Scientist: The target is a peptidyl-prolyl cis-trans isomerase: MFRKLMIVAAVLSLAACSRGAPVQPGPDSKDAQGPVAGDQSKASAAFMAKNAKEPGVVTLPDGLQYKIVSSGPATGNKPHINDEVKVNYEGKLVDGTVFDSSYERGQPAAMPLKGLVKAWQEALQKMRPGDVWMLYVPPELGYGAEGQGPIPPGSALIFKIELIDFLPGPGSVEQG

The starting design is a 64-residue minibinder: SDEEIYEKLKKKVKKVFKKAKSKEEIYELAQNLFYELSKNGKRDYRLYSLLWDVLKEVRKEILQ

Structure prediction before any mutation:
């Protein structure tokens, strides 16, 4: 424990010298636009019901919907819940408002999968590096009844996600 | 300056990971580094990307 803590502190000491303007993947902070619209639950349910009928859309038992945009190599491993993932993504509200985009930042996001919204945790464990999916996320698998930042309460979310790579985390089974 | 940060990170990570006694310990150390970067409630995507590249390279050198 103490050895691991000292190691992390030493690395973070070096990292503190390179301060940037960090942004969490997905919606993370309030913006200058201020409060967003009220509860979107009815609009979200209508969107999800209509979208479930669109060609190529798959609905999972928990209500997550996805559509494969393109596939990387059919061989290769999938991430596990304790892995770190590297992704490009764009997140939109059902009205088309973009609330976050790695493409606009010019930098992929790299983060522990376990810290992401449930929809991402579920979808990325079904993807392989090189895959590009659309995700259609009901509120309960996203930011729920509270919303977050520019995301109103009860919002369904639309994500385009490209899984670039992943690194094994603790408890991962080596594939070999 | 990214190259300077990368090389300093790589040097420190290599020294630490060479002392690890298992693959699992290396994975735990890597995860702890990622979590510590987010401790201030902010995420530095540039620093995460550099750490990612370092970890991928060092793991390849040590675990191969």
């Amino acid at each position: 424990m103490f050895r691991k803590l000292m190691i992390v502190a030493a690395v973070l000491s070096l990292a503190a010298c390179s301060r940037g303007a960090p942004v969490q993947p997905g919606p993370d902070s309030k913006d200058a636009q201020g409060p967003v619209a009220g509860d979107q639950s009815k609009a979200s349910a209508a969107f999800m019901a209509k979208n479930a009928k669109e060609p190529g859309v798959v609905t999972l038992p928990d209500g997550l919907q996805y559509k494969i945009v393109s596939s990387g190599p059919a061989t290769g491993n999938k991430p596990h819940i304790n892995d770190e993932v590297k992704v490009n993504y764009e997140g939109k509200l059902v009205d088309g408002t973009v609330f976050d985009s790695s493409y606009e930042r010019g930098q992929p996001a790299a983060m522990p999968l376990k810290g992401l919204v449930k929809a991402w945790q579920e979808a990325l464990q079904k993807m392989r590096p090189g895959d590009v999916w659309m995700l259609y996320v009901p509120p309960e698998l996203g930011y729920g009844a509270e919303g977050q930042g520019p995301i109103p309460p009860g919002s369904a979310l639309i994500f385009k996600i490209e899984l670039i790579d992943f690194l094994p985390g603790p408890g991962s089974v080596e594939q070999g | 300056s990214d190259e300077e940060i990368y090389e300093k990170l790589k040097k420190k990570v290599k020294k630490v990971f060479k002392k690890a006694k298992s693959k699992e310990e290396i994975y735990e150390l890597a995860q702890n580094l990622f979590y510590e970067l987010s401790k201030n409630g902010k995420r530095d995507y540039r620093l995460y990307s550099l750490l990612w590249d370092v970890l991928k390279e060092v793991r390849k050198e040590i675990l191969q």

How does it sit?

Colleague: Binder helix 2 lays Glu24, Tyr27 and Glu28 against the target loop around Pro170, and Phe34 and Tyr35 against target Pro112. On helix 3, Trp52 rests on strands carrying target Glu84, Lys86, Ala110 and Leu167, while Lys56 pairs with target Asp165. All the structures here are computer models, and the effects on binding are predicted from them rather than measured.

Scientist: What does swapping the binder's Gln31 to Thr do in helix 2?

Colleague: It is expected to help. Gln31 hydrogen-bonds to the backbone of target Asn82 and touches target Pro170, whereas threonine bonds to target Glu84 and meets target Pro112. A short hydroxyl-bearing side chain probably suits the nearby carboxylate. Thr31 is carried forward.

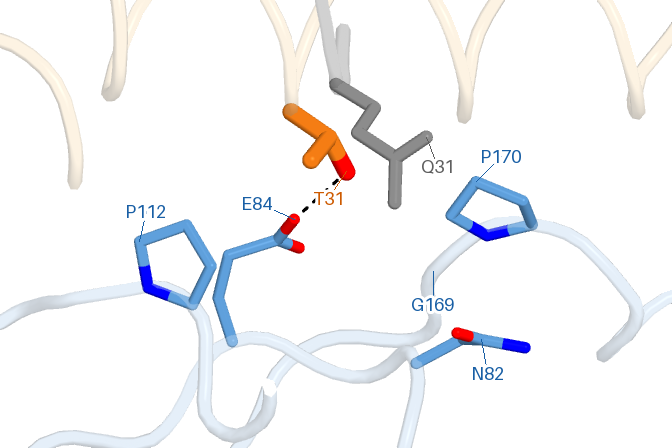
Binder Gln31 (gray) to Thr (orange), with target Asn82, Glu84, Pro112 and Pro170 in blue. Dashes in these pictures mark polar contacts in a single prediction; the text goes by what most predictions agree on, which may be fewer bonds.

Scientist: On that background, what about Asn32 to His in helix 2 with Tyr45 to Gln in helix 3?

Colleague: The pair is predicted to bind worse. Position 32 trades a faint contact with target Ser18 for packing against target Leu5. Gln45 bonds to the backbone of target Ala110 but gives up the ring's contacts with target Arg105, Ala109 and Met111. The binder shifts and Thr31 loses its hydrogen bond. Either swap could be responsible.

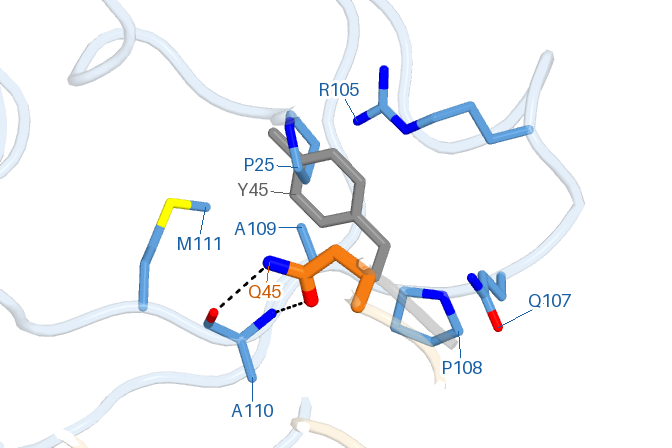
Binder Tyr45 to Gln, with target Arg105, Ala109, Ala110 and Met111.

Scientist: And Leu33 to Asn with Glu36 to Asp, both in helix 2?

Colleague: These are expected to hurt badly. The original residues lie against target Ala15 and Leu14, respectively, and the variant cannot be placed reliably. Both replacements are polar and less comfortable in a helix, which may cost both packing and stability.

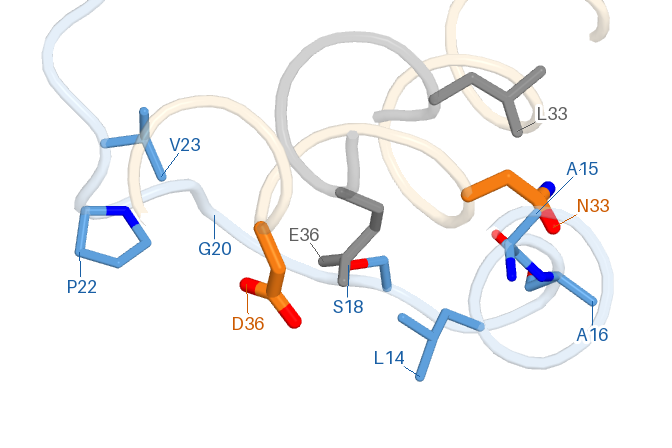
Binder Leu33 to Asn and Glu36 to Asp, overlaid on the earlier pose near target Leu14 and Ala15.

Scientist: How does Asp44 to Arg fare, in the loop before helix 3?

Colleague: It is predicted to bind more weakly. Asp44 forms a salt bridge with target Lys4, while arginine finds no lasting partner. Reversing the charge probably removes a useful attraction.

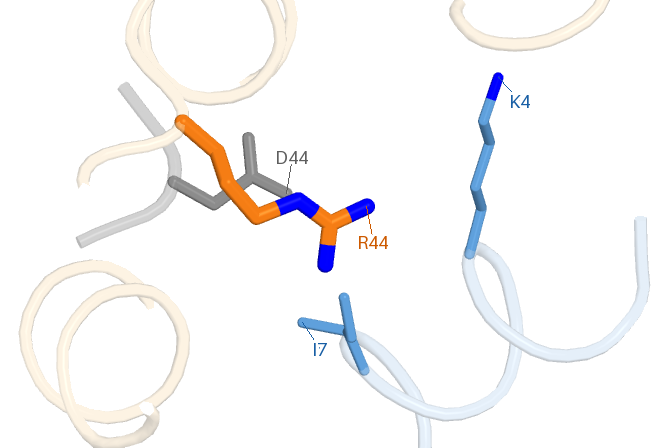
Binder Asp44 to Arg, with target Lys4 and Ile7.

Scientist: Suppose the step is Thr31 to Tyr, plus Arg43 to Asn in that loop.

Colleague: That underperforms by a wide margin in silico. Thr31 bonds to target Glu84, and Arg43 reaches the target's Gly26 backbone, Asp28 and Met111. The variant has no dependable placement, so its contacts are unknown. Tyrosine may be too bulky for the threonine's site, though the swaps cannot be separated.

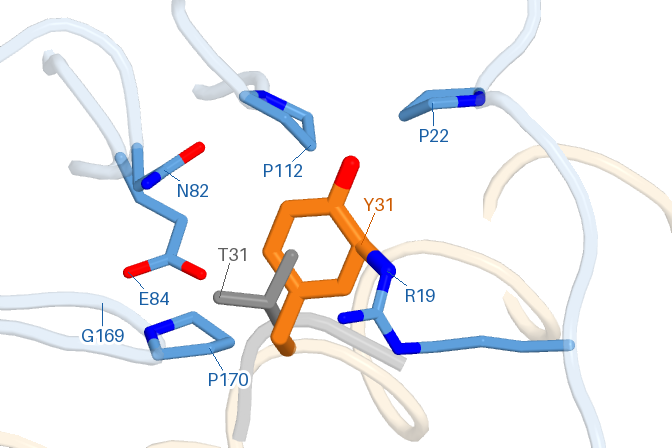
Binder Thr31 to Tyr, with target Glu84, Pro112 and Pro170.

Scientist: What about Tyr35 to Leu and Ser38 to Ala, along helix 2?

Colleague: Together they are predicted to be harmful. Leu35 keeps the contact with target Pro112 but not target Ala21, and Ala38 lets go of target Val23. The binder moves, breaking the bond from Arg43 to target Gly26. The smaller side chains seem to cover too little surface.

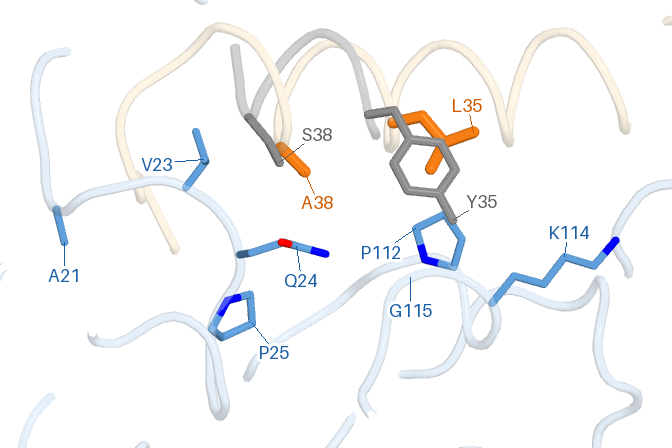
Binder Tyr35 to Leu and Ser38 to Ala, with target Ala21, Val23 and Pro112.

Scientist: And Lys12 to Pro in helix 1, together with Glu36 to Tyr?

Colleague: This step is expected to hurt. As the binder shifts, position 12 moves from target Leu12 to target Val11, and Tyr36 loses the glutamate's contact with target Leu14. That loss could matter, as could proline's tendency to disrupt helices.

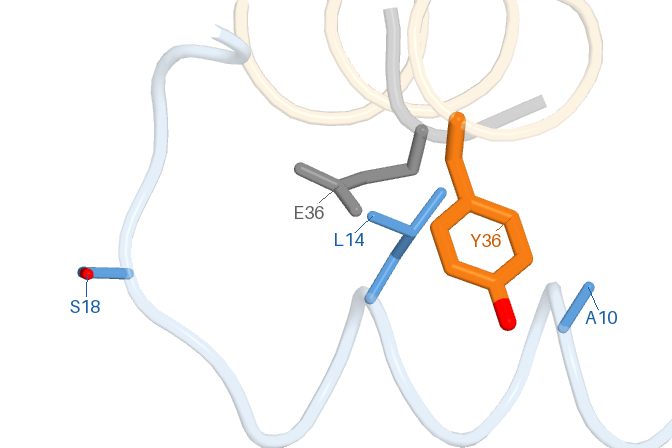
Binder Glu36 to Tyr, with target Ala10, Leu14 and Ser18.

Scientist: What happens with Ser1 to Thr at the binder's tip and Gly41 to Met in the loop after helix 2?

Colleague: The design is predicted to bind far worse. Ser1 has no stable partner, but the Gly41 backbone bonds to target Lys30. No trustworthy arrangement emerges for the variant. The loop may need a backbone shape that glycine adopts easily, although that swap is not isolated.

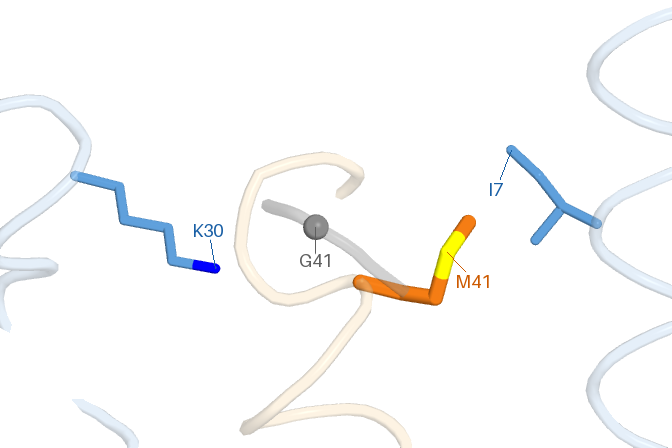
Binder Gly41 to Met, overlaid on the earlier pose near target Ile7 and Lys30.

Scientist: What if Lys12 to Pro comes with Lys8 to Gln, also in helix 1?

Colleague: That is predicted to be harmless, but brings no gain and is not kept. Position 8 goes from grazing target Leu5 to resting on target Lys4, Pro12 again meets target Val11, and a shift brings Arg43 against target Gln24. Since proline is tolerated here, Tyr36 becomes the likelier cause in the earlier pairing.

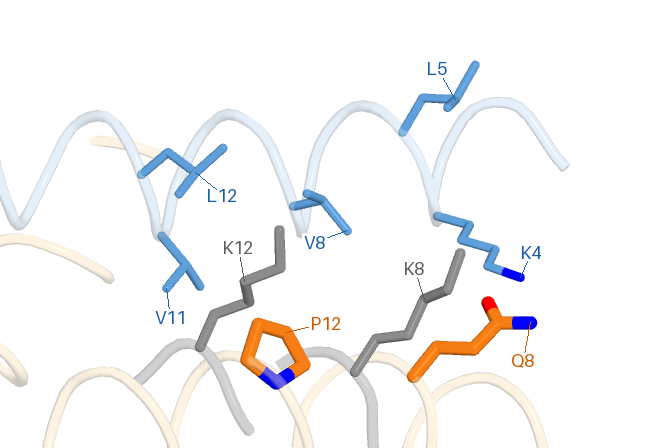
Binder Lys8 to Gln and Lys12 to Pro, with target Lys4, Leu5, Val11 and Leu12.

Scientist: And Lys12 to Met alone?

Colleague: It underperforms in silico. Methionine leaves target Leu12 for target Leu5 and Ala9, and its helix 1 neighbours gain packing too. However, binder Arg59 parts from target Pro168. Extra contact near the target's N terminus apparently does not make up for what is lost.

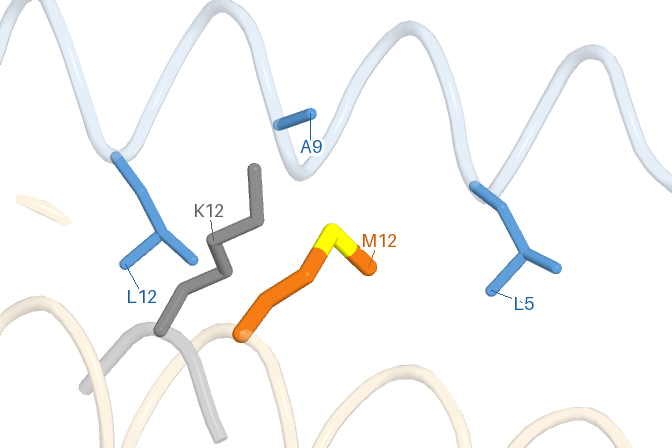
Binder Lys12 to Met, with target Leu5, Ala9 and Leu12.

Scientist: How about Lys12 to Trp, with Glu24 to Trp in helix 2?

Colleague: This variant is predicted to bind much more weakly. Lys12 touches target Leu12, while Glu24 lies on target Pro170 and bonds to the backbone of target Gly171. With both tryptophans the placement is uncertain. Their bulk may be hard to accommodate at either site.

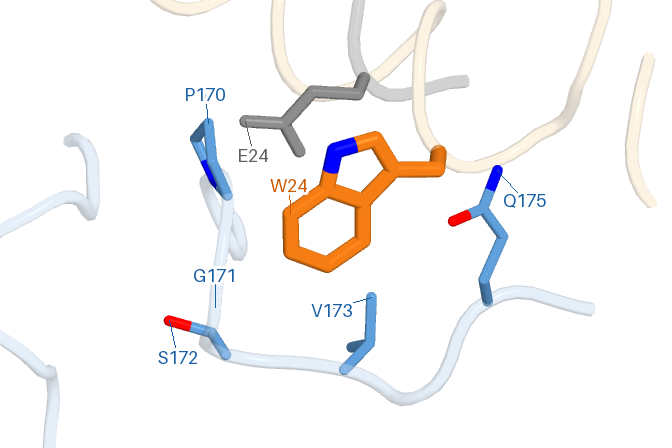
Binder Glu24 to Trp, with target Pro170, Gly171 and Ser172.

Scientist: What comes of Lys12 to Gly with Glu36 to Pro?

Colleague: They are expected to hurt. Gly12 only brushes target Leu12, and position 36 exchanges packing on target Leu14 for a glancing contact with target Val23. Binder Ser49 also loses its bond to target Gln107. Both new residues tend to destabilize helices, which may contribute.

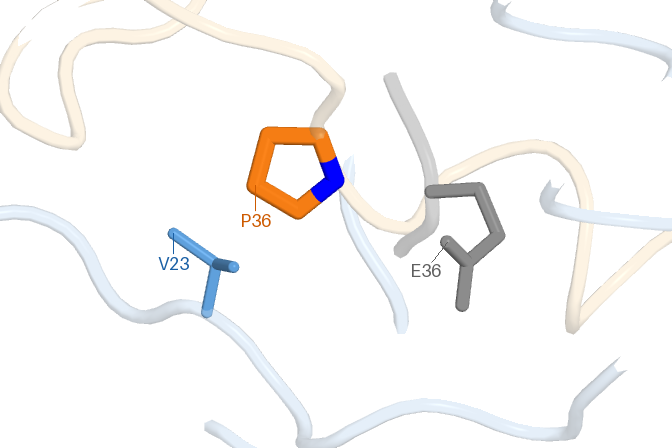
Binder Glu36 to Pro near target Val23, with the earlier binder superimposed on the new pose.

Scientist: In helix 3, what do Ser49 to Asn and Trp52 to Phe do?

Colleague: The result is predicted to bind more tightly. Asn49 keeps the bond to target Gln107 and adds packing and a backbone hydrogen bond at target Pro108. Phe52 touches the same strand residues as tryptophan, so the smaller ring seems sufficient. The amide's extra reach may explain the gain, but neither swap is isolated. Both join Thr31 in the best design so far.

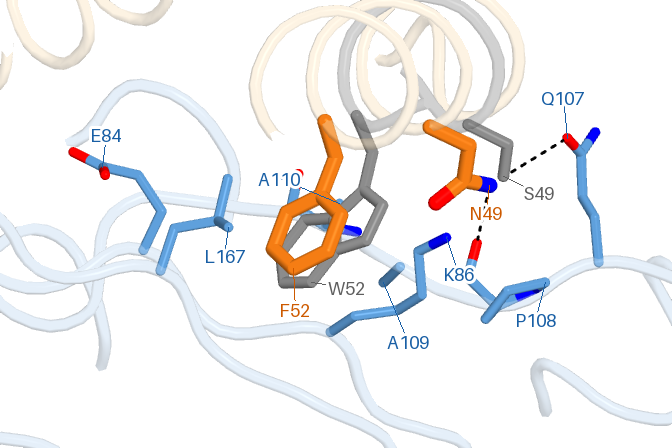
Binder Ser49 to Asn and Trp52 to Phe, with target Lys86, Gln107, Pro108 and Leu167.

Scientist: From there, what about Thr31 to Arg, with Tyr48 to Ile in helix 3?

Colleague: That is predicted to be very harmful. Thr31 bonds to target Glu84 and now lies against target Pro170, while Tyr48 only skims target Val23 and Ala110. The variant has no reliable fit. Arginine could pair with glutamate in principle, but may be too long here, and isoleucine may share the blame.

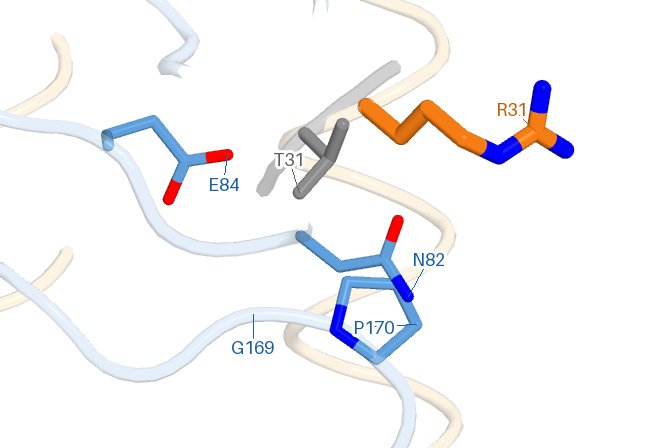
Binder Thr31 to Arg, overlaid on the earlier pose near target Asn82, Glu84 and Pro170.

Scientist: And Arg43 to Asn with Tyr45 to Glu?

Colleague: This step underperforms the best design so far in silico. Asn43 loses the arginine's bonds to the backbone of target Gly26 and Pro27. Glu45 gains a salt bridge with target Arg105, but the binder shifts and Tyr35 leaves target Pro112. The losses seem to outweigh the new charge pair.

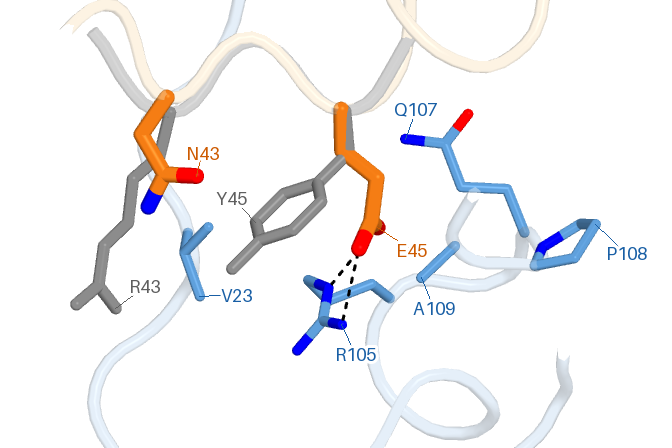
Binder Arg43 to Asn and Tyr45 to Glu near target Val23, Arg105 and Gln107, with the earlier binder superimposed on the new pose.

Scientist: What does Tyr45 to Glu do by itself?

Colleague: It is predicted to bind worse too. Glutamate keeps the tyrosine's neighbours, bridges to target Arg105 and bonds to target Gln107. Yet the binder moves, and despite some new contacts, Thr31 loses its bond to target Glu84 while Phe34 and Tyr35 leave target Pro112. The ring may help seat the whole binder.

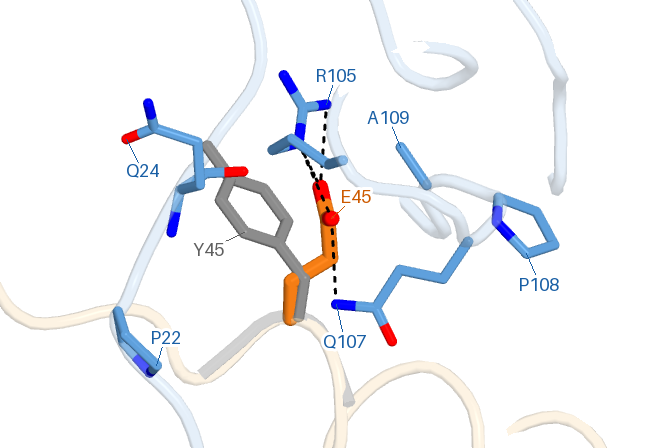
Binder Tyr45 to Glu near target Arg105, Gln107 and Ala109, with the earlier binder superimposed on the new pose.

Scientist: How does Tyr27 to Phe fare in helix 2?

Colleague: It is predicted to bind about equally well, so tyrosine stays. Despite a shift, either ring covers target Pro168, Gly169, Pro170 and Val173. This suggests that the hydroxyl adds little.

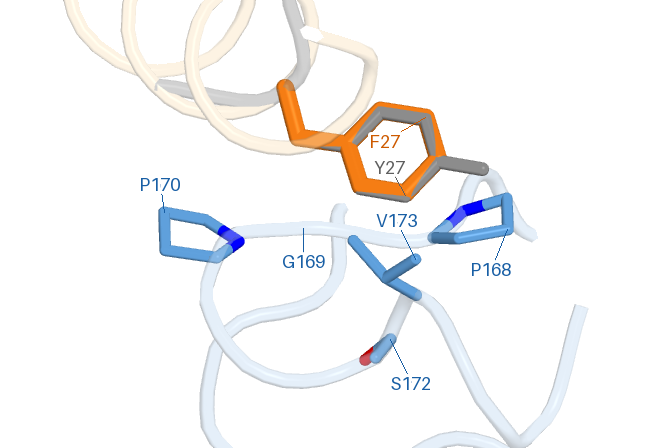
Binder Tyr27 to Phe near target Pro168, Pro170 and Val173, with the earlier binder superimposed on the new pose.

Scientist: And Tyr48 to Lys?

Colleague: It is expected to make no real difference, and the best design so far stands. Like tyrosine, lysine only grazes target Ala110. The binder shifts so that Arg43 pairs with target Asp100, but also nears the positive target Arg105 and loses its bond to target Pro27. These effects may cancel.

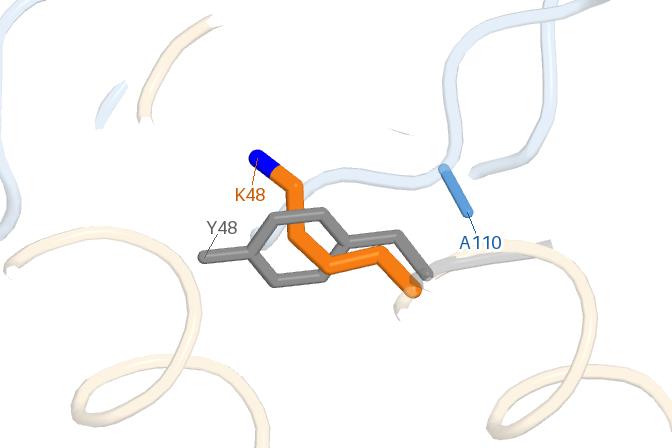
Binder Tyr48 to Lys near target Ala110, with the earlier binder superimposed on the new pose.

Scientist: What about Tyr48 to Lys with Arg59 to Tyr, further along helix 3?

Colleague: That outperforms the best design so far in silico, and both swaps are kept. Arg59 bonds to the backbone of target Pro168, whereas tyrosine lies against target Leu167 and Pro168. Lys48 still hardly meets the target. The binder shifts, losing the bonds from Arg43 to target Gly26 and from Asn49 to target Gln107. Since Lys48 alone is neutral, the gain probably comes from the ring covering those nonpolar side chains.

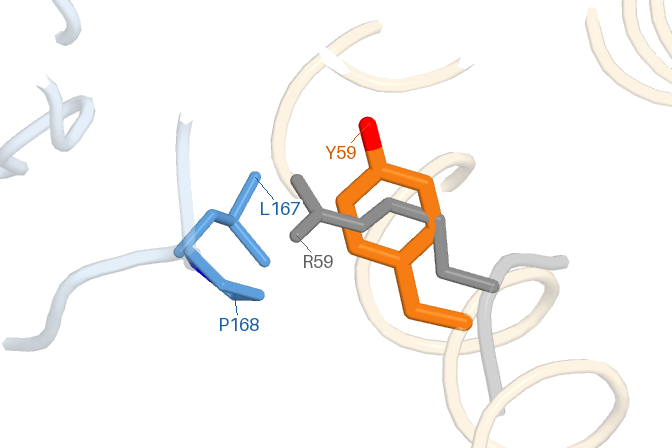
Binder Arg59 to Tyr near target Leu167 and Pro168, with the earlier binder superimposed on the new pose.

Scientist: Which design is best overall?

Colleague: The one combining Gln31 to Thr, Tyr48 to Lys, Ser49 to Asn, Trp52 to Phe and Arg59 to Tyr. It is predicted to bind far better than the start, with a confidently modelled interface. Its sequence is: SDEEIYEKLKKKVKKVFKKAKSKEEIYELATNLFYELSKNGKRDYRLKNLLFDVLKEVYKEILQ

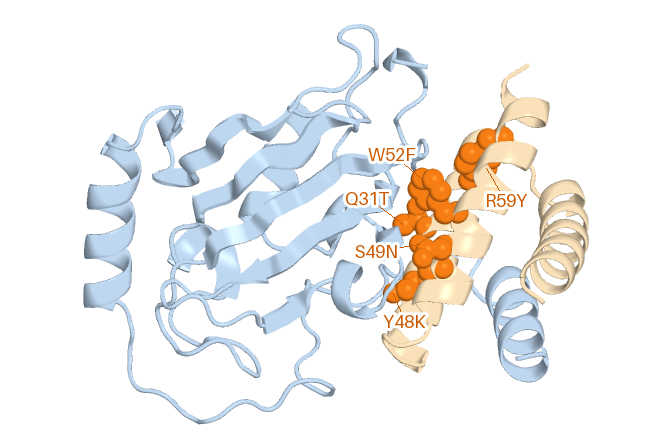
The whole final complex, with the target pale blue, the binder pale orange and the changed side chains as orange spheres.

Scientist: So what does this target want from a binder?

Colleague: The predictions favor aromatic rings spread over its strands and proline-rich loops. On the binder, that means Tyr or Phe at 27 against target Pro168 through Pro170, Phe34 and Tyr35 on target Pro112, Tyr45 by target Arg105, Phe52 across the strands, and Tyr59 on target Leu167 and Pro168.

Among these rings they favor compact polar side chains, with Thr31 bonding to target Glu84 and Asn49 to the backbone of target Pro108 and Ala110. The modelled interface also has Glu24 bonding to target Gly171, salt bridges from Asp53 to target Lys86 and from Lys56 to target Asp165, and nonpolar Val16 and Leu33 against target Leu12, though no step isolates these.

The predictions argue against glutamate at binder position 45, arginine at 44 and methionine at 12. Less certainly, because the swaps come in pairs, they discourage bulk at 24 and 31, replacing Gly41, Arg43 or Glu36, and trimming the packing side chains of helix 2. They favor judging any new contact by what the rest of the interface gives up for it.